The site on this bacterial DNA-binding transcriptional activator posed a problem of mixed chemistry. Its strands, helices and loops placed nonpolar side chains among charged groups and backbone amides, and a partner covering such a surface must compensate for the water it strips from the polar atoms. Variants of a 66-residue minibinder were ranked against it, each compared with the current lead. All complexes were modeled, and every binding outcome is a prediction drawn from them rather than a measurement.

Target sequence: MKDNHEMIKINSLSEIKKVGNKPFKVIIDTYHNHILDEEAIKFLEKLDAERIIVLAPYHISKLKAKAPIYFVSRKESIKNLLEITYGKHLPHKNSQLCFSHNQFKIMQLILKNKNESNITSTLNISQQTLKIQKFNIMYKLKLRRMSDIVTLGITSYF

Starting binder: MTQEEIKAAAKEAEENDALYEAIKNMSLSDYEGEGWANFIDIALIAYGTRELGPDDEDERGVYFSL

Co-folded model of the target and the binder:
């Protein structure tokens, strides 16, 4: 009786074990942290959920997740969120910012003050590839400097 | 809001078409910080009752904020 439409609020990913054994859907709000860190992404890729909804102004393509991951803007109506969460319609064509997983990793590493040599080594890419991806990221976010990713870039889309 | 207050508000939205439609037409961006979570929780419970049938047993949800 209570099992069909139960909402369980947790404060950290480690609390997901409280959900039990039944299939579940996950809604993750990134409002406070803006950019998912790599630990969170790895956790989401391994999570055995029926569906994962990430509330963010961006989406990350080419993730290798067990479950379907849908990125939904906080600017969407609650009606659309409910329909995506409960599977009544397919996710809409995304008008959010789109980043590949490698572009997102570049953003994460830059925010950690990693230099270009560290970034190219960590991601196994050339310096030319890194320069191209940095231009693409800055173009998407309308930035003049990569250091402004959070303050001028992503937060304006929340 | 306490869980009891959320359930009471959801019950009200389950029984009131105008309130239910008003909540559904709100945007998540209308709420700052974690205050939106209370309205999402209310809306998800009411949606589950009003829009999902007894055969939708796999509609359990988990919410958390990073």
């Amino acid at each position: 009786m209570k099992d069909n439409h139960e909402m369980i609020k947790i404060n950290s990913l480690s609390e997901i074990k409280k959900v039990g054994n039944k299939p579940f859907k996950v809604i993750i709000d990134t409002y406070h942290n803006h950019i998912l860190d790599e630990e969170a992404i790895k956790f989401l890729e391994k999570l055995d959920a029926e569906r994962i909804i990430v509330l963010a102004p961006y989406h990350i393509s080419k993730l290798k997740a067990k479950a379907p991951i849908y990125f939904v803007s906080r600017k969407e109506s609650i009606k659309n969120l409910l329909e995506i969460t409960y599977g009544k319609h397919l996710p809409h064509k995304n008008s959010q910012l789109c980043f590949s997983h490698n572009q997102f990793k570049i953003m994460q590493l830059i925010l950690k003050n990693k230099n270009e040599s560290n970034i190219t080594s960590t991601l196994n890419i050339s310096q030319q590839t890194l320069k191209i991806q940095k231009f693409n990221i800055m173009y998407k976010l309308k930035l003049r400097r990569m250091s402004d990713i959070v303050t001028l870039g992503i937060t304006s889309y929340f | 809001m306490t869980q009891e207050e959320i359930k009471a508000a959801a019950k009200e939205a389950e029984e009131n078409d105008a309130l239910y439609e008003a909540i559904k037409n709100m945007s998540l961006s209308d709420y700052e910080g974690e205050g939106w979570a209370n309205f999402i929780d209310i809306a998800l419970i009411a949606y589950g009752t009003r829009e999902l049938g007894p055969d939708d047993e796999d509609e359990r949800g988990v919410y958390f904020s990073l």

## Round 1: E51Q/R60H

Per the model, E51Q/R60H probably lowered affinity sharply. Binder R60, in the strand, had formed a salt bridge with target E6 and rested against V19 and K22, while binder E51 had hydrogen-bonded through its backbone to target K88. A shorter, mostly neutral histidine would struggle to keep that bridge, but the variant had no reliable pose and neither substitution was tested alone.

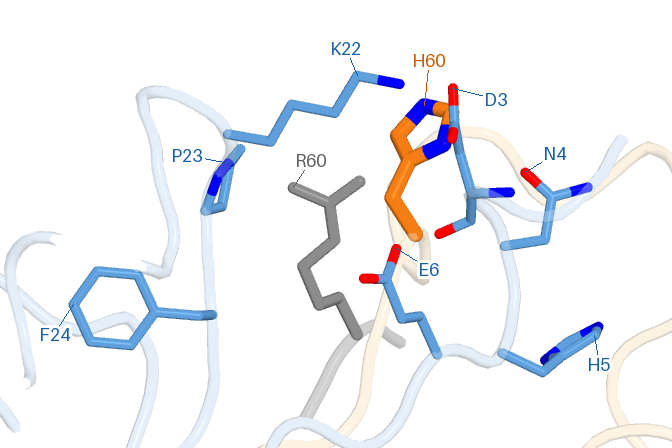
R60H laid onto the earlier pose near target E6, K22 and F24, with the old side chain gray, the new one orange and target residues blue. Only one of the repeated predictions is pictured each time, with dashes for its possible hydrogen bonds; some don't hold up in repeat predictions, and the text doesn't count them.

## Round 2: Y47E

Predicted binding by the Y47E variant trailed that of the current lead. The tyrosine, in the binder's third helix, had lain against target L82 and Y86. No dependable pose emerged, but a carboxylate plausibly suited this largely nonpolar patch poorly.

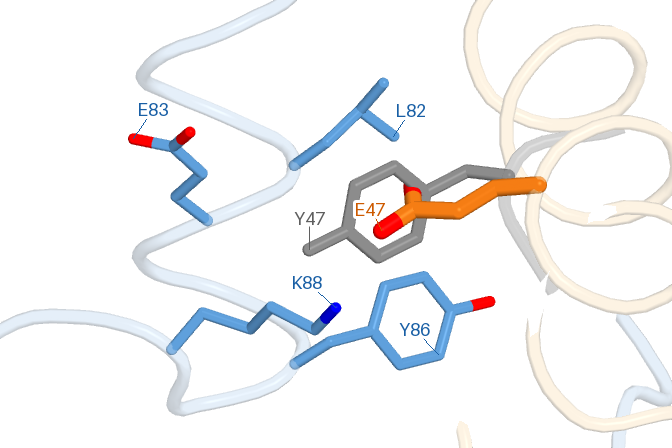
Y47E laid onto the earlier pose, beside target L82, E83, Y86 and K88.

## Round 3: K24E

Computed scoring placed K24E below the current lead. This second-helix lysine had touched target K79 and made backbone hydrogen bonds with I78 and K79. A glutamate might seem a natural partner for K79, so those contacts did not explain the loss, and the variant's own placement was uncertain.

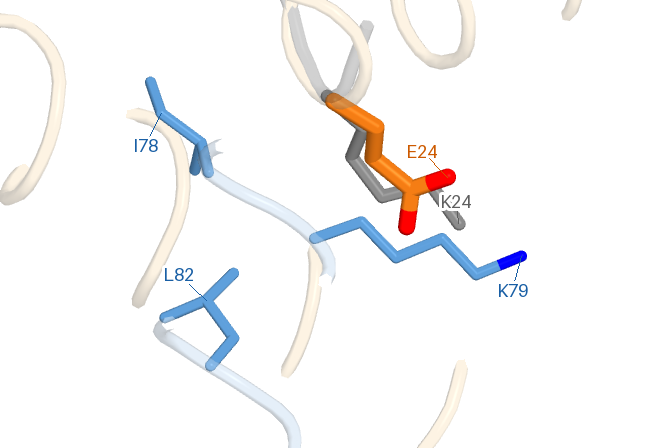
K24E with target I78, K79 and L82.

## Round 4: G53L/G61Y

For the G53L/G61Y variant, predicted affinity improved, and it became the current lead. In the binder's strand, Y61 kept the glycine's backbone hydrogen bonds to target E6 and I8, added packing against H5, M7, K25 and Y86, and hydrogen-bonded to Y86. Binder loop position 53 made no steady contact before or after. The new ring was the likelier source of the gain, although a contribution from the leucine could not be excluded.

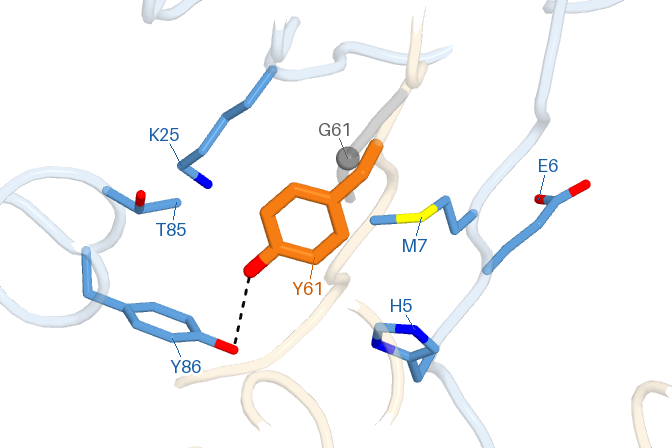
G61Y among target H5, M7, K25 and Y86.

## Round 5: I45D/Y47L/Y63W

The model indicated that I45D/Y47L/Y63W probably weakened binding greatly. Binder I45 had touched target H5, and binder Y47 had covered target L82, E83 and Y86. In the binder's strand, Y63 had packed against target M7 and I27 and hydrogen-bonded to D29. With three contact sites altered and no trustworthy pose, the loss could not be apportioned.

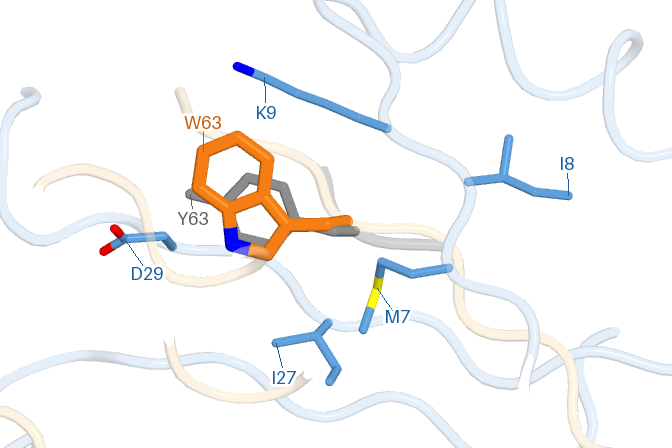
Y63W near target M7, I27 and D29.

## Round 6: I23Y

Modeled binding by the I23Y variant fell short of the current lead's. Both side chains at this second-helix position only grazed target I78. Elsewhere, binder E59 lost its packing against target Y86, but the local contacts offered no clear cause.

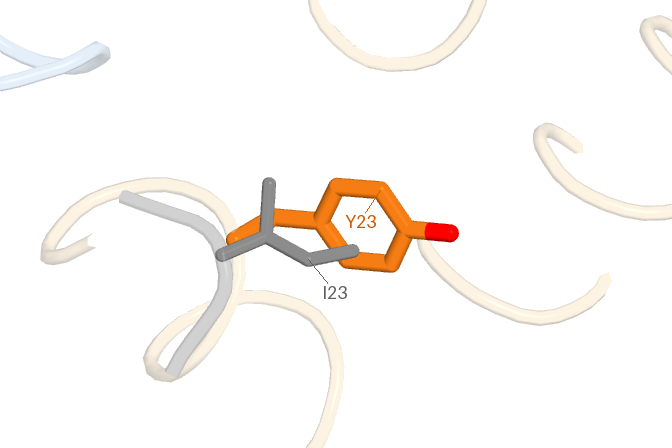
I23Y, with no target residue close enough to be drawn.

## Round 7: Y31E/W36Y/Y61W

The calculation placed Y31E/W36Y/Y61W far below the current lead. The backbone of binder loop residue Y31 had bonded to target R74, while W36, in the binder's third helix, had met target L55 and R74 and hydrogen-bonded to D29. Tryptophan at binder position 61 added bulk and removed the hydroxyl available to target Y86. Any of these changes might have mattered, and no reliable complex distinguished them.

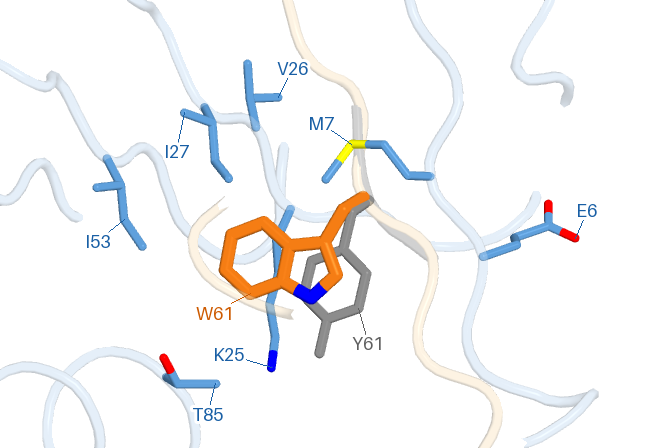
Y61W near target M7, K25, I27 and T85.

## Round 8: E34V/R60H

For the E34V/R60H variant, predicted affinity declined steeply. The pose shifted, and binder H60 merely brushed target N4, K22 and P23, losing the arginine's salt bridge to E6 and its hydrogen bonds to the backbones of V19 and K25. Binder loop position 34 had no steady contact in either form. Together with round 1, this suggested that the arginine's reach and charge mattered, without isolating them.

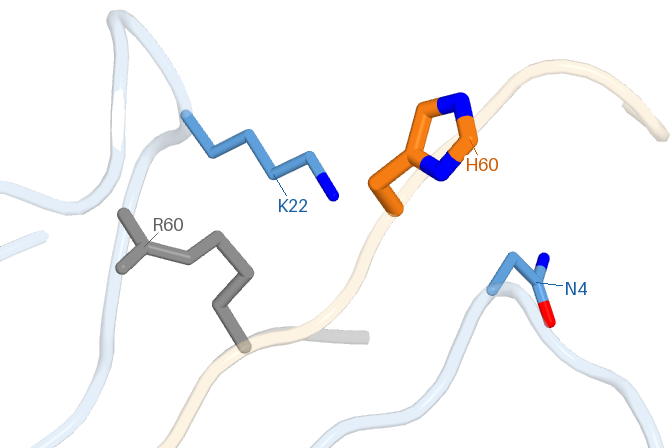
R60H near target N4 and K22, with the old binder laid onto the new pose.

## Round 9: L28D/W36N

According to the model, L28D/W36N probably cost a great deal of affinity. Binder loop residue L28 had nestled among target L55, R74, I78 and L81, sharing the first two with binder W36. The variant could not be placed with confidence, but two small polar side chains presumably left this nonpolar surface poorly covered.

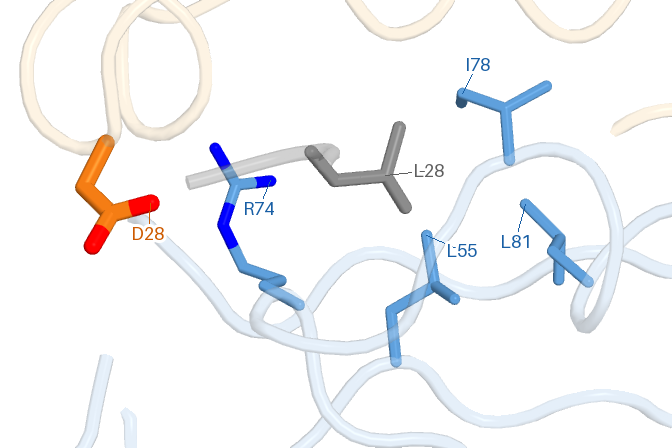
L28D laid onto the earlier pose, among target L55, R74, I78 and L81.

## Round 10: S27F

Predicted binding by the S27F variant lagged far behind that of the current lead. The serine, in a binder loop, had rested against target K75. A bulky ring may have disturbed the seating of that loop, though there was no dependable pose to confirm it.

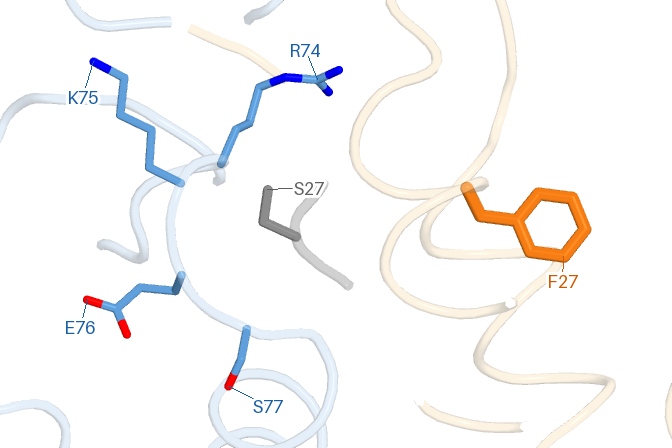
S27F laid onto the earlier pose, beside target R74, K75, E76 and S77.

## Round 11: T49A

Computed scoring put T49A far beneath the current lead. This third-helix threonine had made no steady target contact, and the variant's placement was unresolved, so the interface supplied no explanation. A role in the binder's own fold was one possibility.

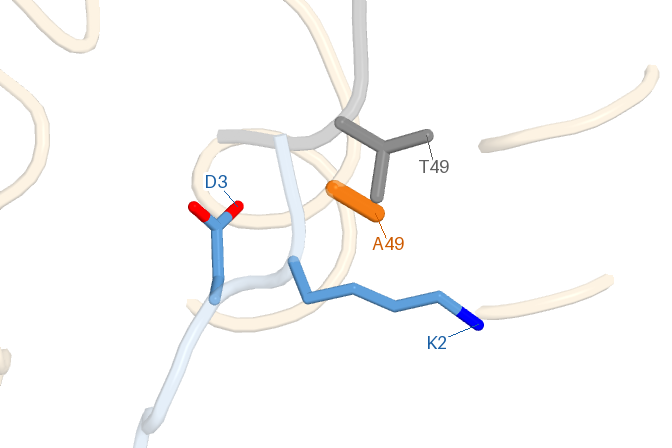
T49A with target K2 and D3.

## Round 12: I45E

For the I45E variant, expected affinity dropped sharply. The third-helix isoleucine had leaned on target H5, and the glutamate variant yielded no reliable complex. As with the aspartate included in round 5, a charge may have been costly where a hydrocarbon had packed.

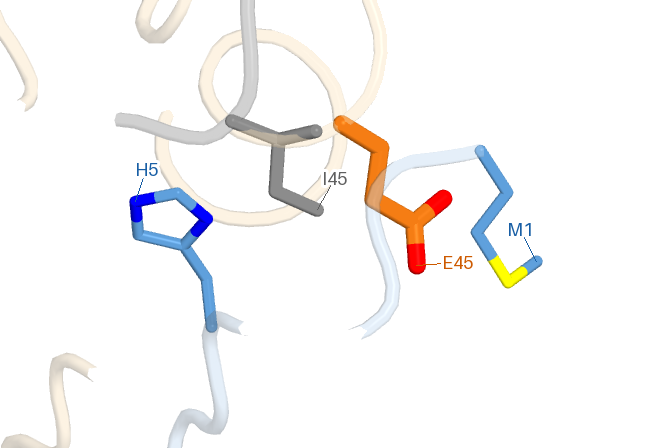
I45E beside target M1 and H5.

## Round 13: V62K

Per the model, V62K probably reduced affinity severely. The valine had projected from the binder's strand into a cluster of target I10, I16, V19 and F24, while its backbone paired with K25 and I27. No convincing pose remained, and the cost of burying a charge in that cluster was the likely reason.

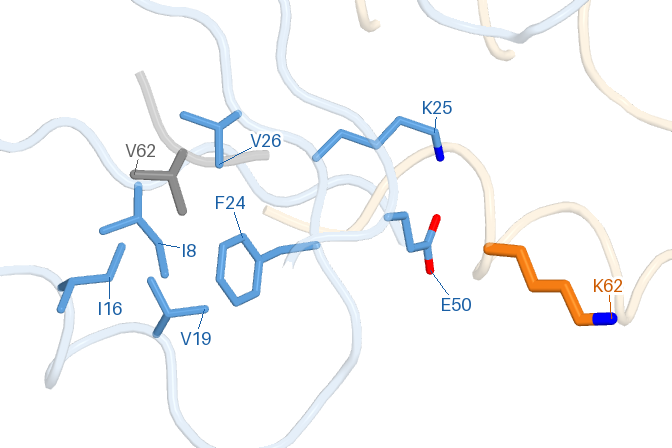
V62K laid onto the earlier pose, among target I8, I16, V19 and F24.

## Round 14: Y47V

Predicted binding by the Y47V variant far surpassed that of the current lead, which it replaced. Valine touched only target L82, whereas tyrosine had also reached E83 and Y86. Elsewhere, binder S29, W36 and D58 gained contacts with target R74, Y31 and N4, respectively, while others lapsed, including the hydrogen bond from binder W36 to target D29. A compact nonpolar residue may have let the helix settle differently, but the contacts did not explain so large a gain.

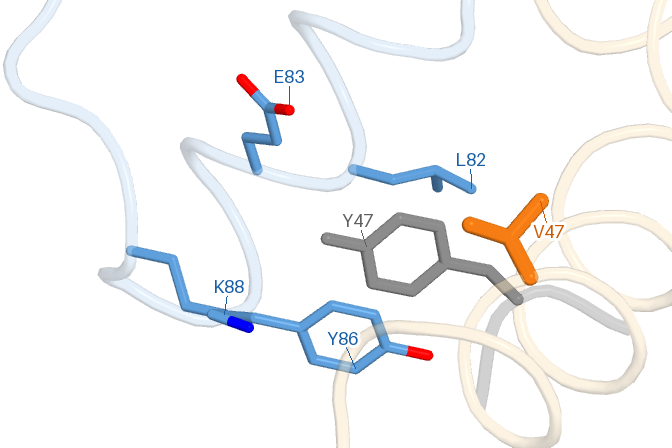
Y47V beside target L82, E83 and Y86.

## Round 15: D41F/V47Y/F64V

The calculation placed D41F/V47Y/F64V above the current lead, and all three substitutions were carried forward. In the binder's third helix, F41 gave up a salt bridge to target K9 and a hydrogen bond to H5 but still packed against M7 and K9. Binder Y47 regained target E83 and Y86. In the strand, binder V64 kept its backbone pairing and its contacts with target I10, S12 and I28, exchanging N11 and L13 for I16.

Target M7 also left binder Y61 and Y63 and met Q3 and I6 of the binder's first helix. A less polar neighbor at position 41 may have suited that methionine, but no single substitution could be credited.

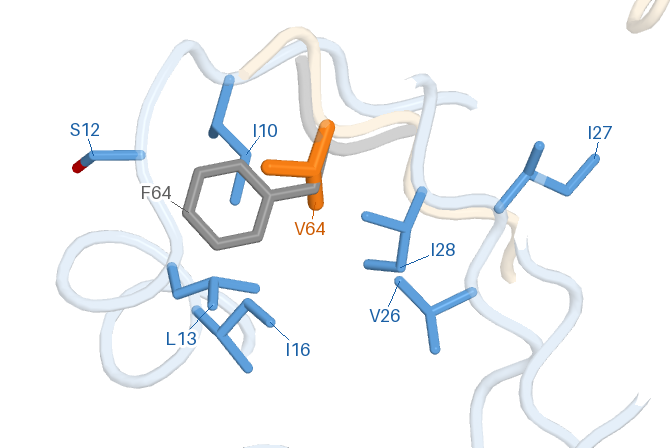
F64V among target I10, L13, I16 and I28.

## Round 16: S27Y

For the S27Y variant, predicted affinity declined. The tyrosine lay against target E76 and S77 instead of K75. Binder L28 gained a backbone bond to target E76 but lost L55, and binder W36 lost its packing against target D29 and Y31. As in round 10, an aromatic ring seemed to fit this loop poorly.

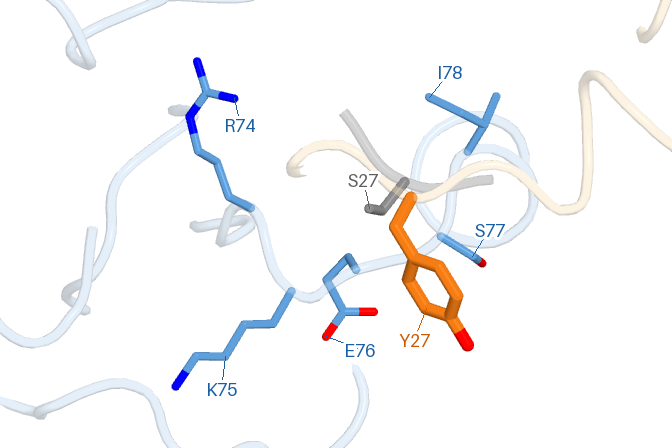
S27Y beside target K75, E76 and S77.

## The final design and the site's preferences

The round 15 variant was the best overall, with predicted binding far above that of the start. It carried D41F/G53L/G61Y/F64V, with position 47 back at its original tyrosine.

Final binder: MTQEEIKAAAKEAEENDALYEAIKNMSLSDYEGEGWANFIFIALIAYGTRELLPDDEDERYVYVSL

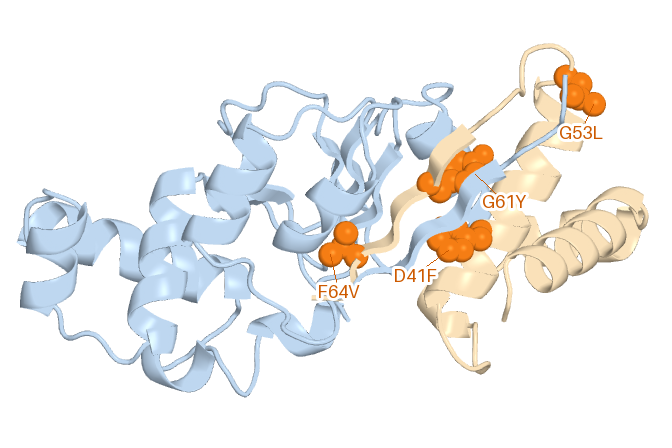
The final complex, with the target pale blue, the binder pale orange and side chains that differ from the start as orange spheres.

The predictions favored a binder strand whose backbone paired with two target segments, E6 to I10 and K25 to D29. In the best design, that strand offered arginine at 60 for target E6, tyrosines at 61 and 63 for packing and hydrogen bonding, and valines at 62 and 64 for the nonpolar cluster around target I10 and I16. Binder L28 and W36 supplied hydrophobic bulk around target L55 and R74. Along the third helix, the better designs kept isoleucine at 45, accepted phenylalanine at 41, and had valine or tyrosine at 47, with valine far ahead in the only direct comparison.

The predictions disfavored lysine at binder position 62, glutamate at 24, 45 or 47, aromatic rings in place of the small S27, and alanine at 49, even though that position made no steady contact with the target.